Q: The target is a replicative DNA helicase from Gammaproteobacteria: MKAPLYTDILAICQEIANASNTDNDELRLASCKKLQVLCATNQDSPKDHPLQWEALADFTEDGEQAMDIYEVALATAEKLALPVFTASAYLAMALRQVEFEEKEQALIFANKANDVAQSIESEELKTEITELLSQLTQE

The starting binder is a nanobody: QVQLQESGGGLVQAGGSLRLSCAASGSITYKYDMTWYRQAPGKQREWVATMDYFGEEAYASSVEGRFTLSRDNAKNTVYLQMNSLKPEDTAVYYCNLMAGINLYWGQGTQVTVSS

Backbone model:
């Protein structure tokens, strides 16, 4: 299912990325706030979707806050029965744990992503999950 | 580091067709979106179409039904098939690749639609 607010989400994400690449902190923070408001305003409405929650988490610098937001993305994806987004959110959480140098936690999330990926059709996502698992299990 | 190269622009009569290509090269390691923008002289850059990592497509209302995205994953290339072209479609067309906060732009390709 395509996000009802897809074009709005995309525009905001492009704005955040552009502001980051031009060192415009005021625009970056304002644009991040727009995304936060979009997510909060539409939570549990017909326009709710895991895409905007994952995007918000991806752009959240504080790692613990980002993980909390990914949990909302997971809950939304599960409520809407969107396993591609469930797998994507778990993969994103695993990668955040890699950033934290928490290998055991990263492996837990990567395995959860892999379990969900058994039922999805996206070969690109499956490949990313498999590559991360391979990296995490090397000695 | 990702490098983008647009191609396929040119001069075409109204009602004609062109296919633009955006080829990505370099270290593409993670999920990314490919987006087309266009900019006519004296106007702001305008969003045209996006193909995201999940394969979802979105189009600006001014081009929906006339423009179609497609992807060749083996070549890391996204195509924009532009049909029923109008003089209003005259612009420099840019692609970008967004991967998280990283944003890469091509140099653009000129499309000119004559009456």
């Amino acid at each position: 299912m395509k996000a009802p607010l897809y074009t709005d989400i995309l525009a905001i994400c492009q704005e955040i990325a552009n502001a980051s690449n031009t060192d415009n902190d005021e625009l970056r923070l304002a644009s991040c706030k727009k995304l936060q408001v979009l997510c909060a305003t539409n939570q549990d409405s017909p326009k709710d979707h895991p895409l905007q929650w994952e995007a918000l988490a991806d752009f959240t610098e504080d790692g613990e806050q980002a993980m909390d937001i990914y949990e909302v993305a997971l809950a939304t994806a599960e409520k809407l029965a969107l396993p591609v987004f469930t797998a994507s959110a778990y993969l994103a959480m695993a990668l955040r744990q890699v950033e934290f140098e928490e290998k055991e936690q990263a492996l837990i999330f990567a395995n959860k992503a892999n379990d969900v990926a058994q039922s999805i059709e996206s070969e690109e996502l499956k490949t990313e999950i498999t590559e991360l698992l391979s990296q995490l299990t090397q000695e | 580091q990702v490098q983008l190269q647009e191609s396929g622009g040119g001069l075409v009569q109204a009602g004609g067709s062109l296919r633009l290509s955006c080829a990505a090269s370099g270290s593409i390691t993670y999920k990314y979106d490919m987006t087309w923008y266009r900019q006519a002289p004296g106007k702001q850059r305008e969003w045209v179409a996006t193909m995201d990592y999940f394969g979802e497509e979105a189009y600006a209302s001014s081009v929906e039904g006339r423009f179609t995205l497609s992807r060749d994953n083996a070549k890391n290339t996204v195509y924009l098939q532009m049909n029923s072209l109008k003089p209003e479609d005259t612009a420099v067309y840019y692609c970008n690749l967004m991967a998280g906060i990283n944003l890469y732009w091509g140099q653009g390709t000129q499309v000119t639609v004559s009456s």

A: Every structure and binding outcome here is predicted by computation, not measured.

Q: Binder K31 (numbered sequentially), in CDR1, forms salt bridges with target E54 and D58. Does the K31Y variant gain or lose affinity?

A: It loses a great deal of predicted affinity and has no reliable pose. Tyrosine probably cannot replace a positive charge beside this acidic patch. The starting design remains the parent sequence, on which substitutions are made.

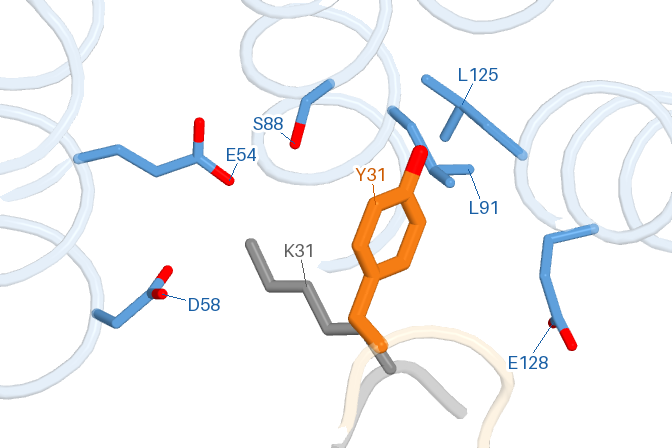
K31Y laid onto the parent's pose, with the old side chain gray, the new one orange and target residues, including E54 and D58, blue. The close-ups each come from a single predicted structure, whose polar contacts are dashed; a bond that most other predictions lack is treated as absent in the text.

Q: L103, in CDR3, rests against target A17 and N18. Does L103I make a better or a worse binder?

A: A far worse one, in the prediction, with no dependable placement on the target. Isoleucine is just as hydrophobic but branches nearer the backbone, so shape seems to matter here.

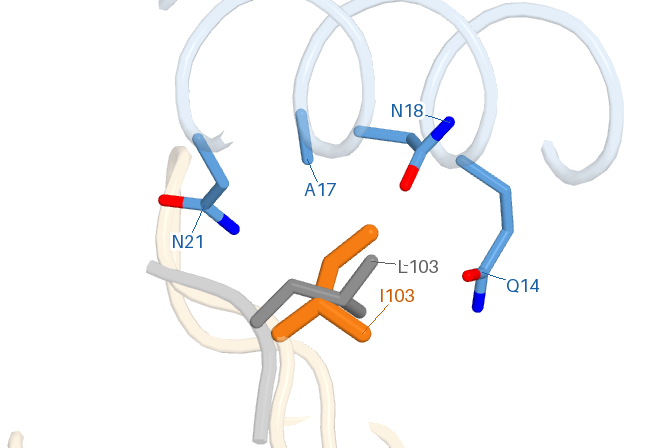
L103I with target Q14, A17, N18 and N21.

Q: Were the binder to carry L103Q at that same contact, how would it fare?

A: Likely far worse than the parent sequence. The pose is uncertain, but a polar amide may be a poor substitute for leucine against the methyl group of target A17.

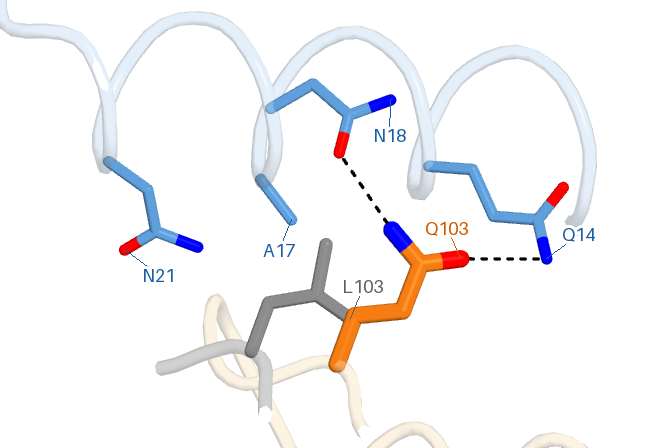
L103Q with target Q14, A17, N18 and N21.

Q: K31A replaces the lysine that pairs with target E54 and D58. Where does this variant land relative to the parent sequence?

A: Far below it in predicted binding, without a trustworthy pose. Alanine has neither the charge nor the reach for those salt bridges, which probably explains the drop.

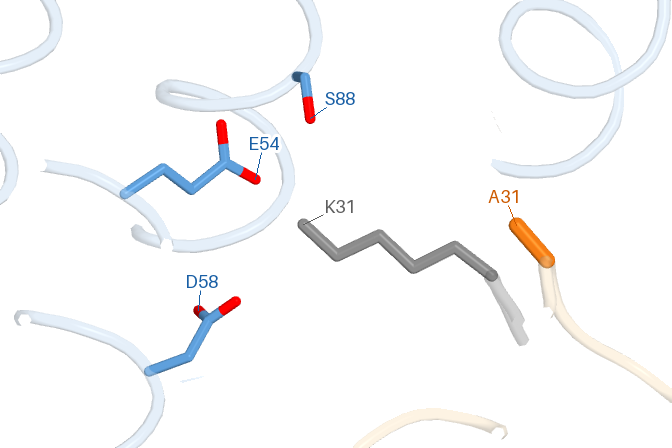
K31A laid onto the parent's pose, with target E54, D58 and S88.

Q: Does binding rise after L103Y, which puts an aromatic ring where leucine meets target A17 and N18?

A: No, predicted binding falls steeply, and no clear binding arrangement emerges. The ring may be too bulky or rigid to sit against this helix as leucine does.

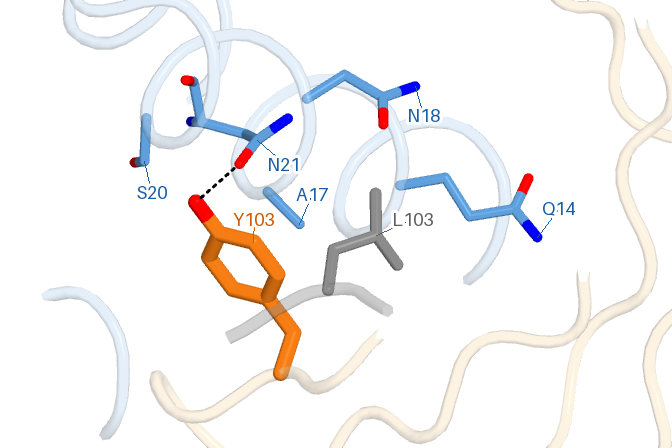
L103Y with target Q14, A17, N18, S20 and N21.

Q: A58, in CDR2, lies against target Y6. Tell me whether A58G gains or loses affinity.

A: It is predicted to lose heavily, and the binder cannot be placed with confidence. Glycine removes the contacting methyl group and loosens the backbone; either could be responsible.

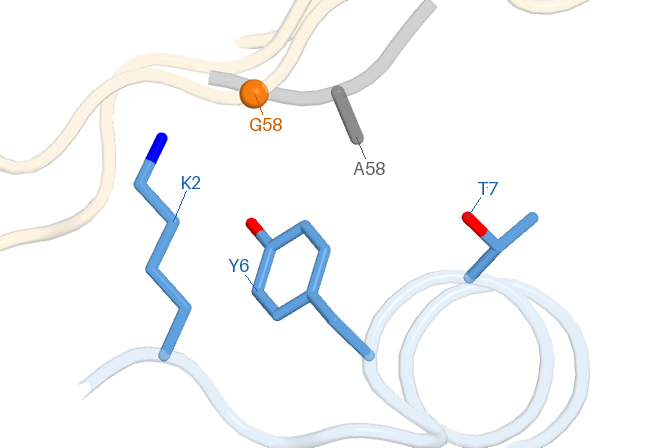
A58G with target K2, Y6 and T7.

Q: K31F trades the lysine facing target E54 and D58 for phenylalanine. Is that a better or a worse binder?

A: A much worse one, as modelled, again with an unsettled pose. Tyrosine, alanine and phenylalanine all fare badly, which points to the missing charge as the shared cause.

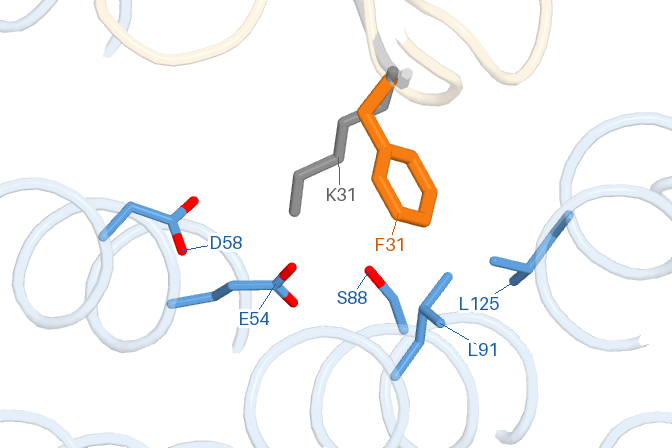
K31F laid onto the parent's pose, with target E54, D58, S88, L91 and L125.

Q: Y30, in CDR1, leans on target L95. How would the binder fare with Y30R?

A: Likely far worse than the parent sequence. Arginine still touches L95, but binder I101 loses its backbone hydrogen bond to target N21. That change elsewhere does not readily explain so large a drop.

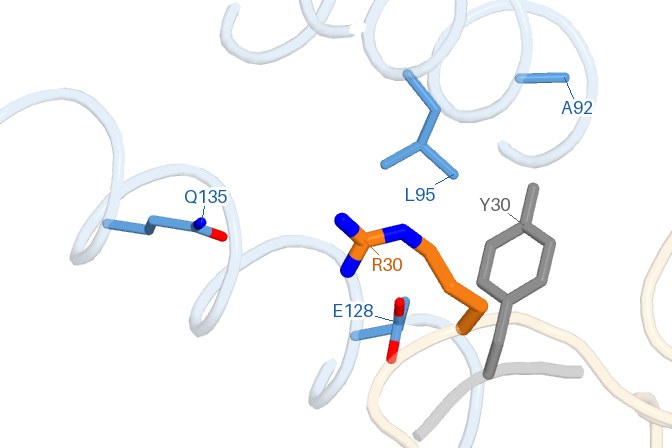
Y30R with target A92, L95, E128 and Q135.

Q: T35, in CDR1, only grazes target Q14. Where does T35N land?

A: Below the parent sequence in predicted binding. Asparagine also just brushes Q14. Binder L103 gains contact with target N21, but binder Y37 and N96 lose their hydrogen bonds to Q14, and Y37 its packing there too. The new amide probably disturbs how its neighbours hold that glutamine.

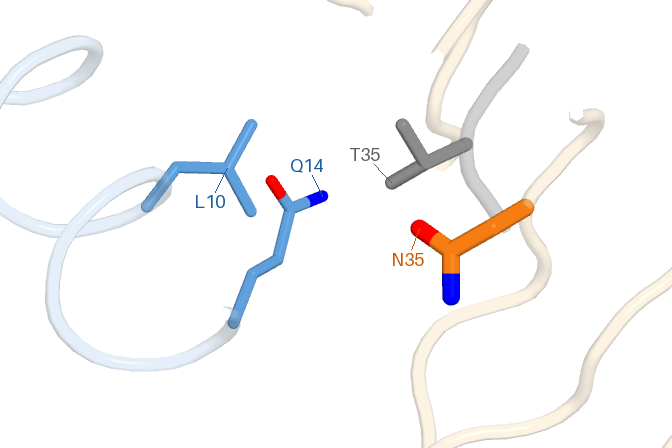
T35N with target L10 and Q14.

Q: G100, in CDR3, hardly reaches target A17 and F59. Determine whether binding rises after G100R.

A: Yes, predicted binding rises sharply, and this variant becomes the parent sequence. Arginine forms a salt bridge with target D58 and lies against A92 and L95. Binder K31 gives up D58 but gains a hydrogen bond to target S88 and a backbone one to E128. Binder I101 picks up target D58 while losing its bond to N21, and binder M98 leaves target A17. The likely benefit is a long, positive side chain reaching an acidic surface that glycine cannot use.

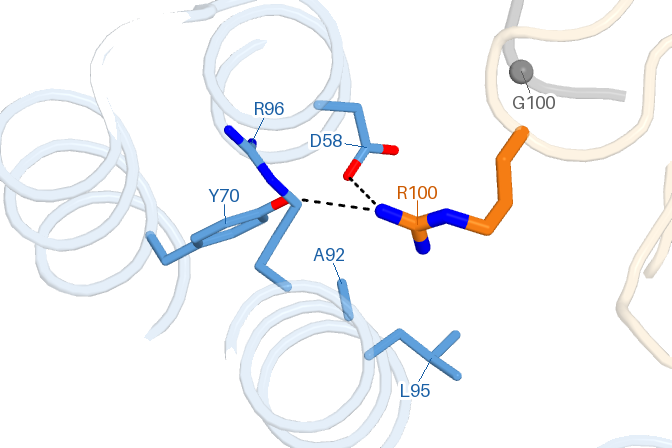
G100R with target D58, Y70, A92, L95 and R96.

Q: M98, in CDR3, now sits against target C13. Does M98L gain or lose affinity?

A: Neither; predicted affinity is about the same, so methionine stays. Leucine keeps the C13 contact, suggesting that either hydrophobic side chain serves. Elsewhere, gains and losses appear to cancel: binder D33 and T50 engage target Y6, for instance, while binder A58 lets go of it.

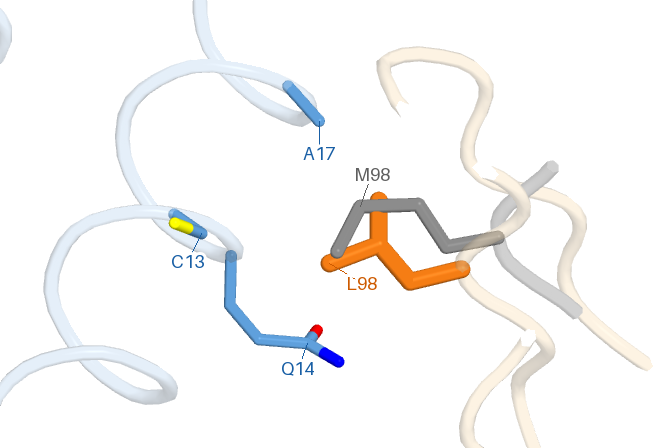
M98L with target C13, Q14 and A17.

Q: I101, in CDR3, touches target D58 and F59. Does I101P make the binder better or worse?

A: Better, by prediction, and it joins G100R in the parent sequence. Proline keeps only F59. Binder R100 shifts its packing from target A92 and L95 to A55 and D58, binder E56 gains a backbone hydrogen bond to target Y6, and binder W47 leaves target T7. Proline may stiffen the loop in a shape that seats the arginine well.

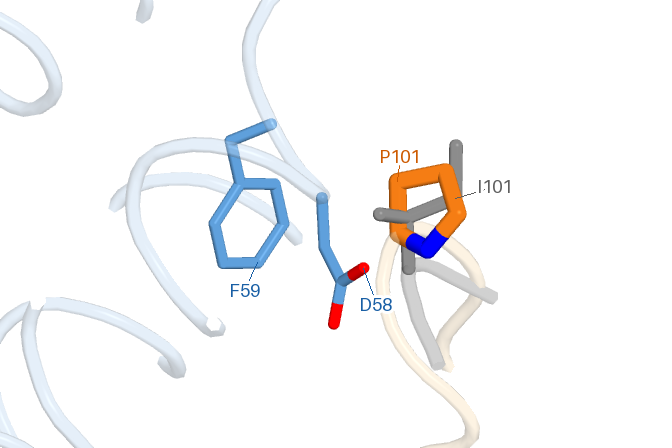
I101P with target D58 and F59.

Q: Besides making that backbone bond, E56 in CDR2 rests on target K2 and Y6. How would E56M fare?

A: Likely on par with the parent sequence, which is kept. Methionine touches both residues, though the backbone bond disappears. The glutamate's charge appears to matter little.

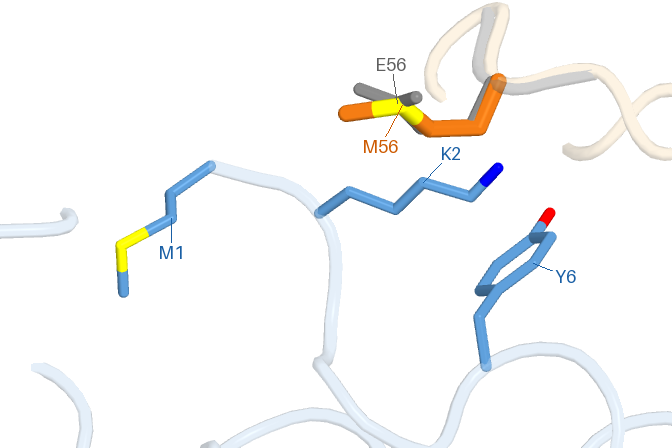
E56M with target M1, K2 and Y6.

Q: Binder Y30 now lies against target E128. Where does Y30S land?

A: On par in predicted binding, so it is not carried forward. Serine hydrogen-bonds to E128, which may make up for losing the ring's packing.

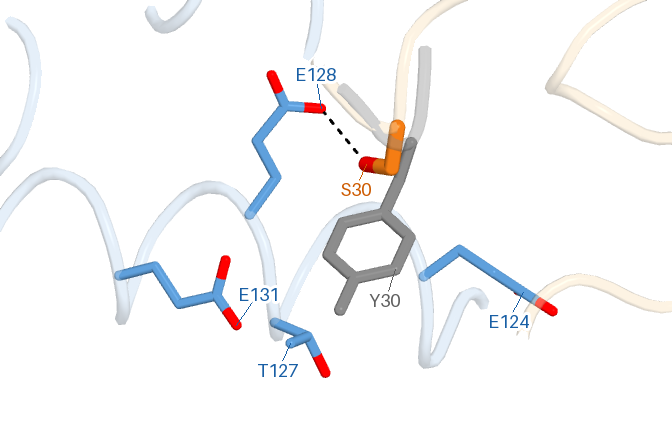
Y30S with target E124, T127, E128 and E131.

Q: Does binding rise after A58M, which lengthens the binder side chain touching target Y6?

A: No, it is predicted to fall. Methionine still meets Y6, but binder E56 loses its backbone bond there, and binder Y53 and F54 lose their packing against target L125 and S88, respectively. The extra bulk probably nudges CDR2 out of position.

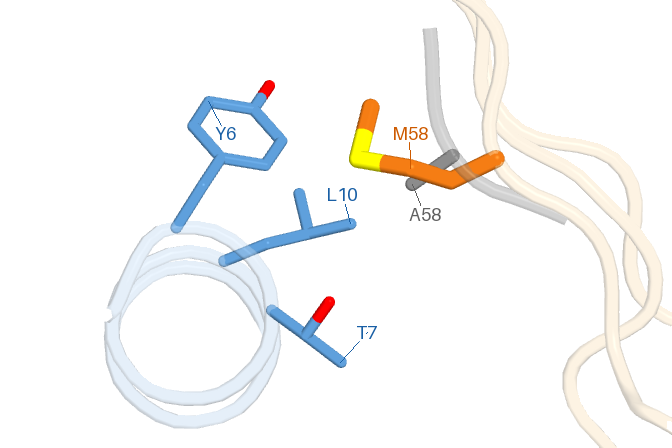
A58M with target Y6, T7 and L10.

Q: Binder L103 contacts target A17 and N18 and now has a backbone hydrogen bond to N21. Does L103A gain or lose affinity?

A: It loses a large amount of computed affinity. Alanine only skims A17 and N21. Binder W47 gains contact with target L10, while binder E56 loses its backbone bond to target Y6. Alanine seems too short to fill leucine's place.

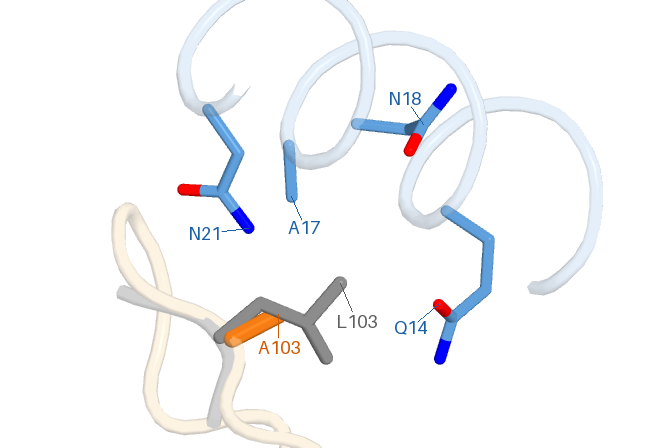
L103A with target Q14, A17, N18 and N21.

Q: Which design comes out best overall?

A: The one carrying G100R and I101P, with a confidently modelled interface and far better predicted binding than the start: QVQLQESGGGLVQAGGSLRLSCAASGSITYKYDMTWYRQAPGKQREWVATMDYFGEEAYASSVEGRFTLSRDNAKNTVYLQMNSLKPEDTAVYYCNLMARPNLYWGQGTQVTVSS

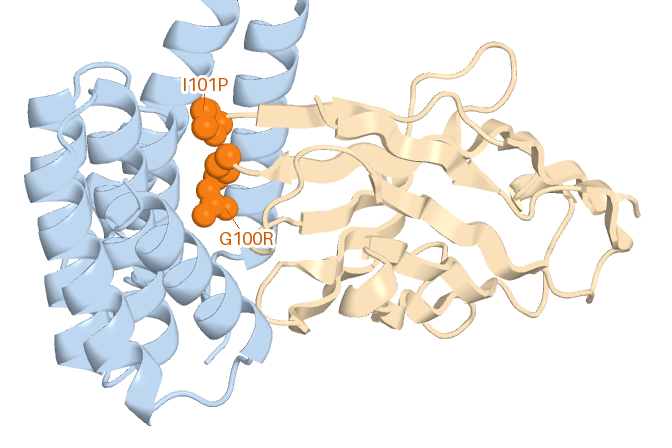
The final complex, with the target pale blue, the binder pale orange and the G100R and I101P side chains as orange spheres.

Q: What does this target want from a binder?

A: The predictions favor positive side chains at its acidic patch, with binder K31 pairing with target E54 and binder R100 with target D58. Beside them, they favor proline at binder position 101, against target F59. They also favor a close fit: leucine at 103 against target A17 and N18, and alanine at 58 against target Y6.

Binder Y37 and N96 hydrogen-bond to target Q14, binder D52 does so to target Y6, and binder F54 covers target V84, F85 and S88, although no variant tests these positions directly. There is some latitude for serine at 30, methionine at 56 or leucine at 98, each taken singly.

The predictions argue against removing the charge at 31, reshaping the leucine at 103, shrinking or enlarging the alanine at 58, and placing arginine at 30 or asparagine at 35.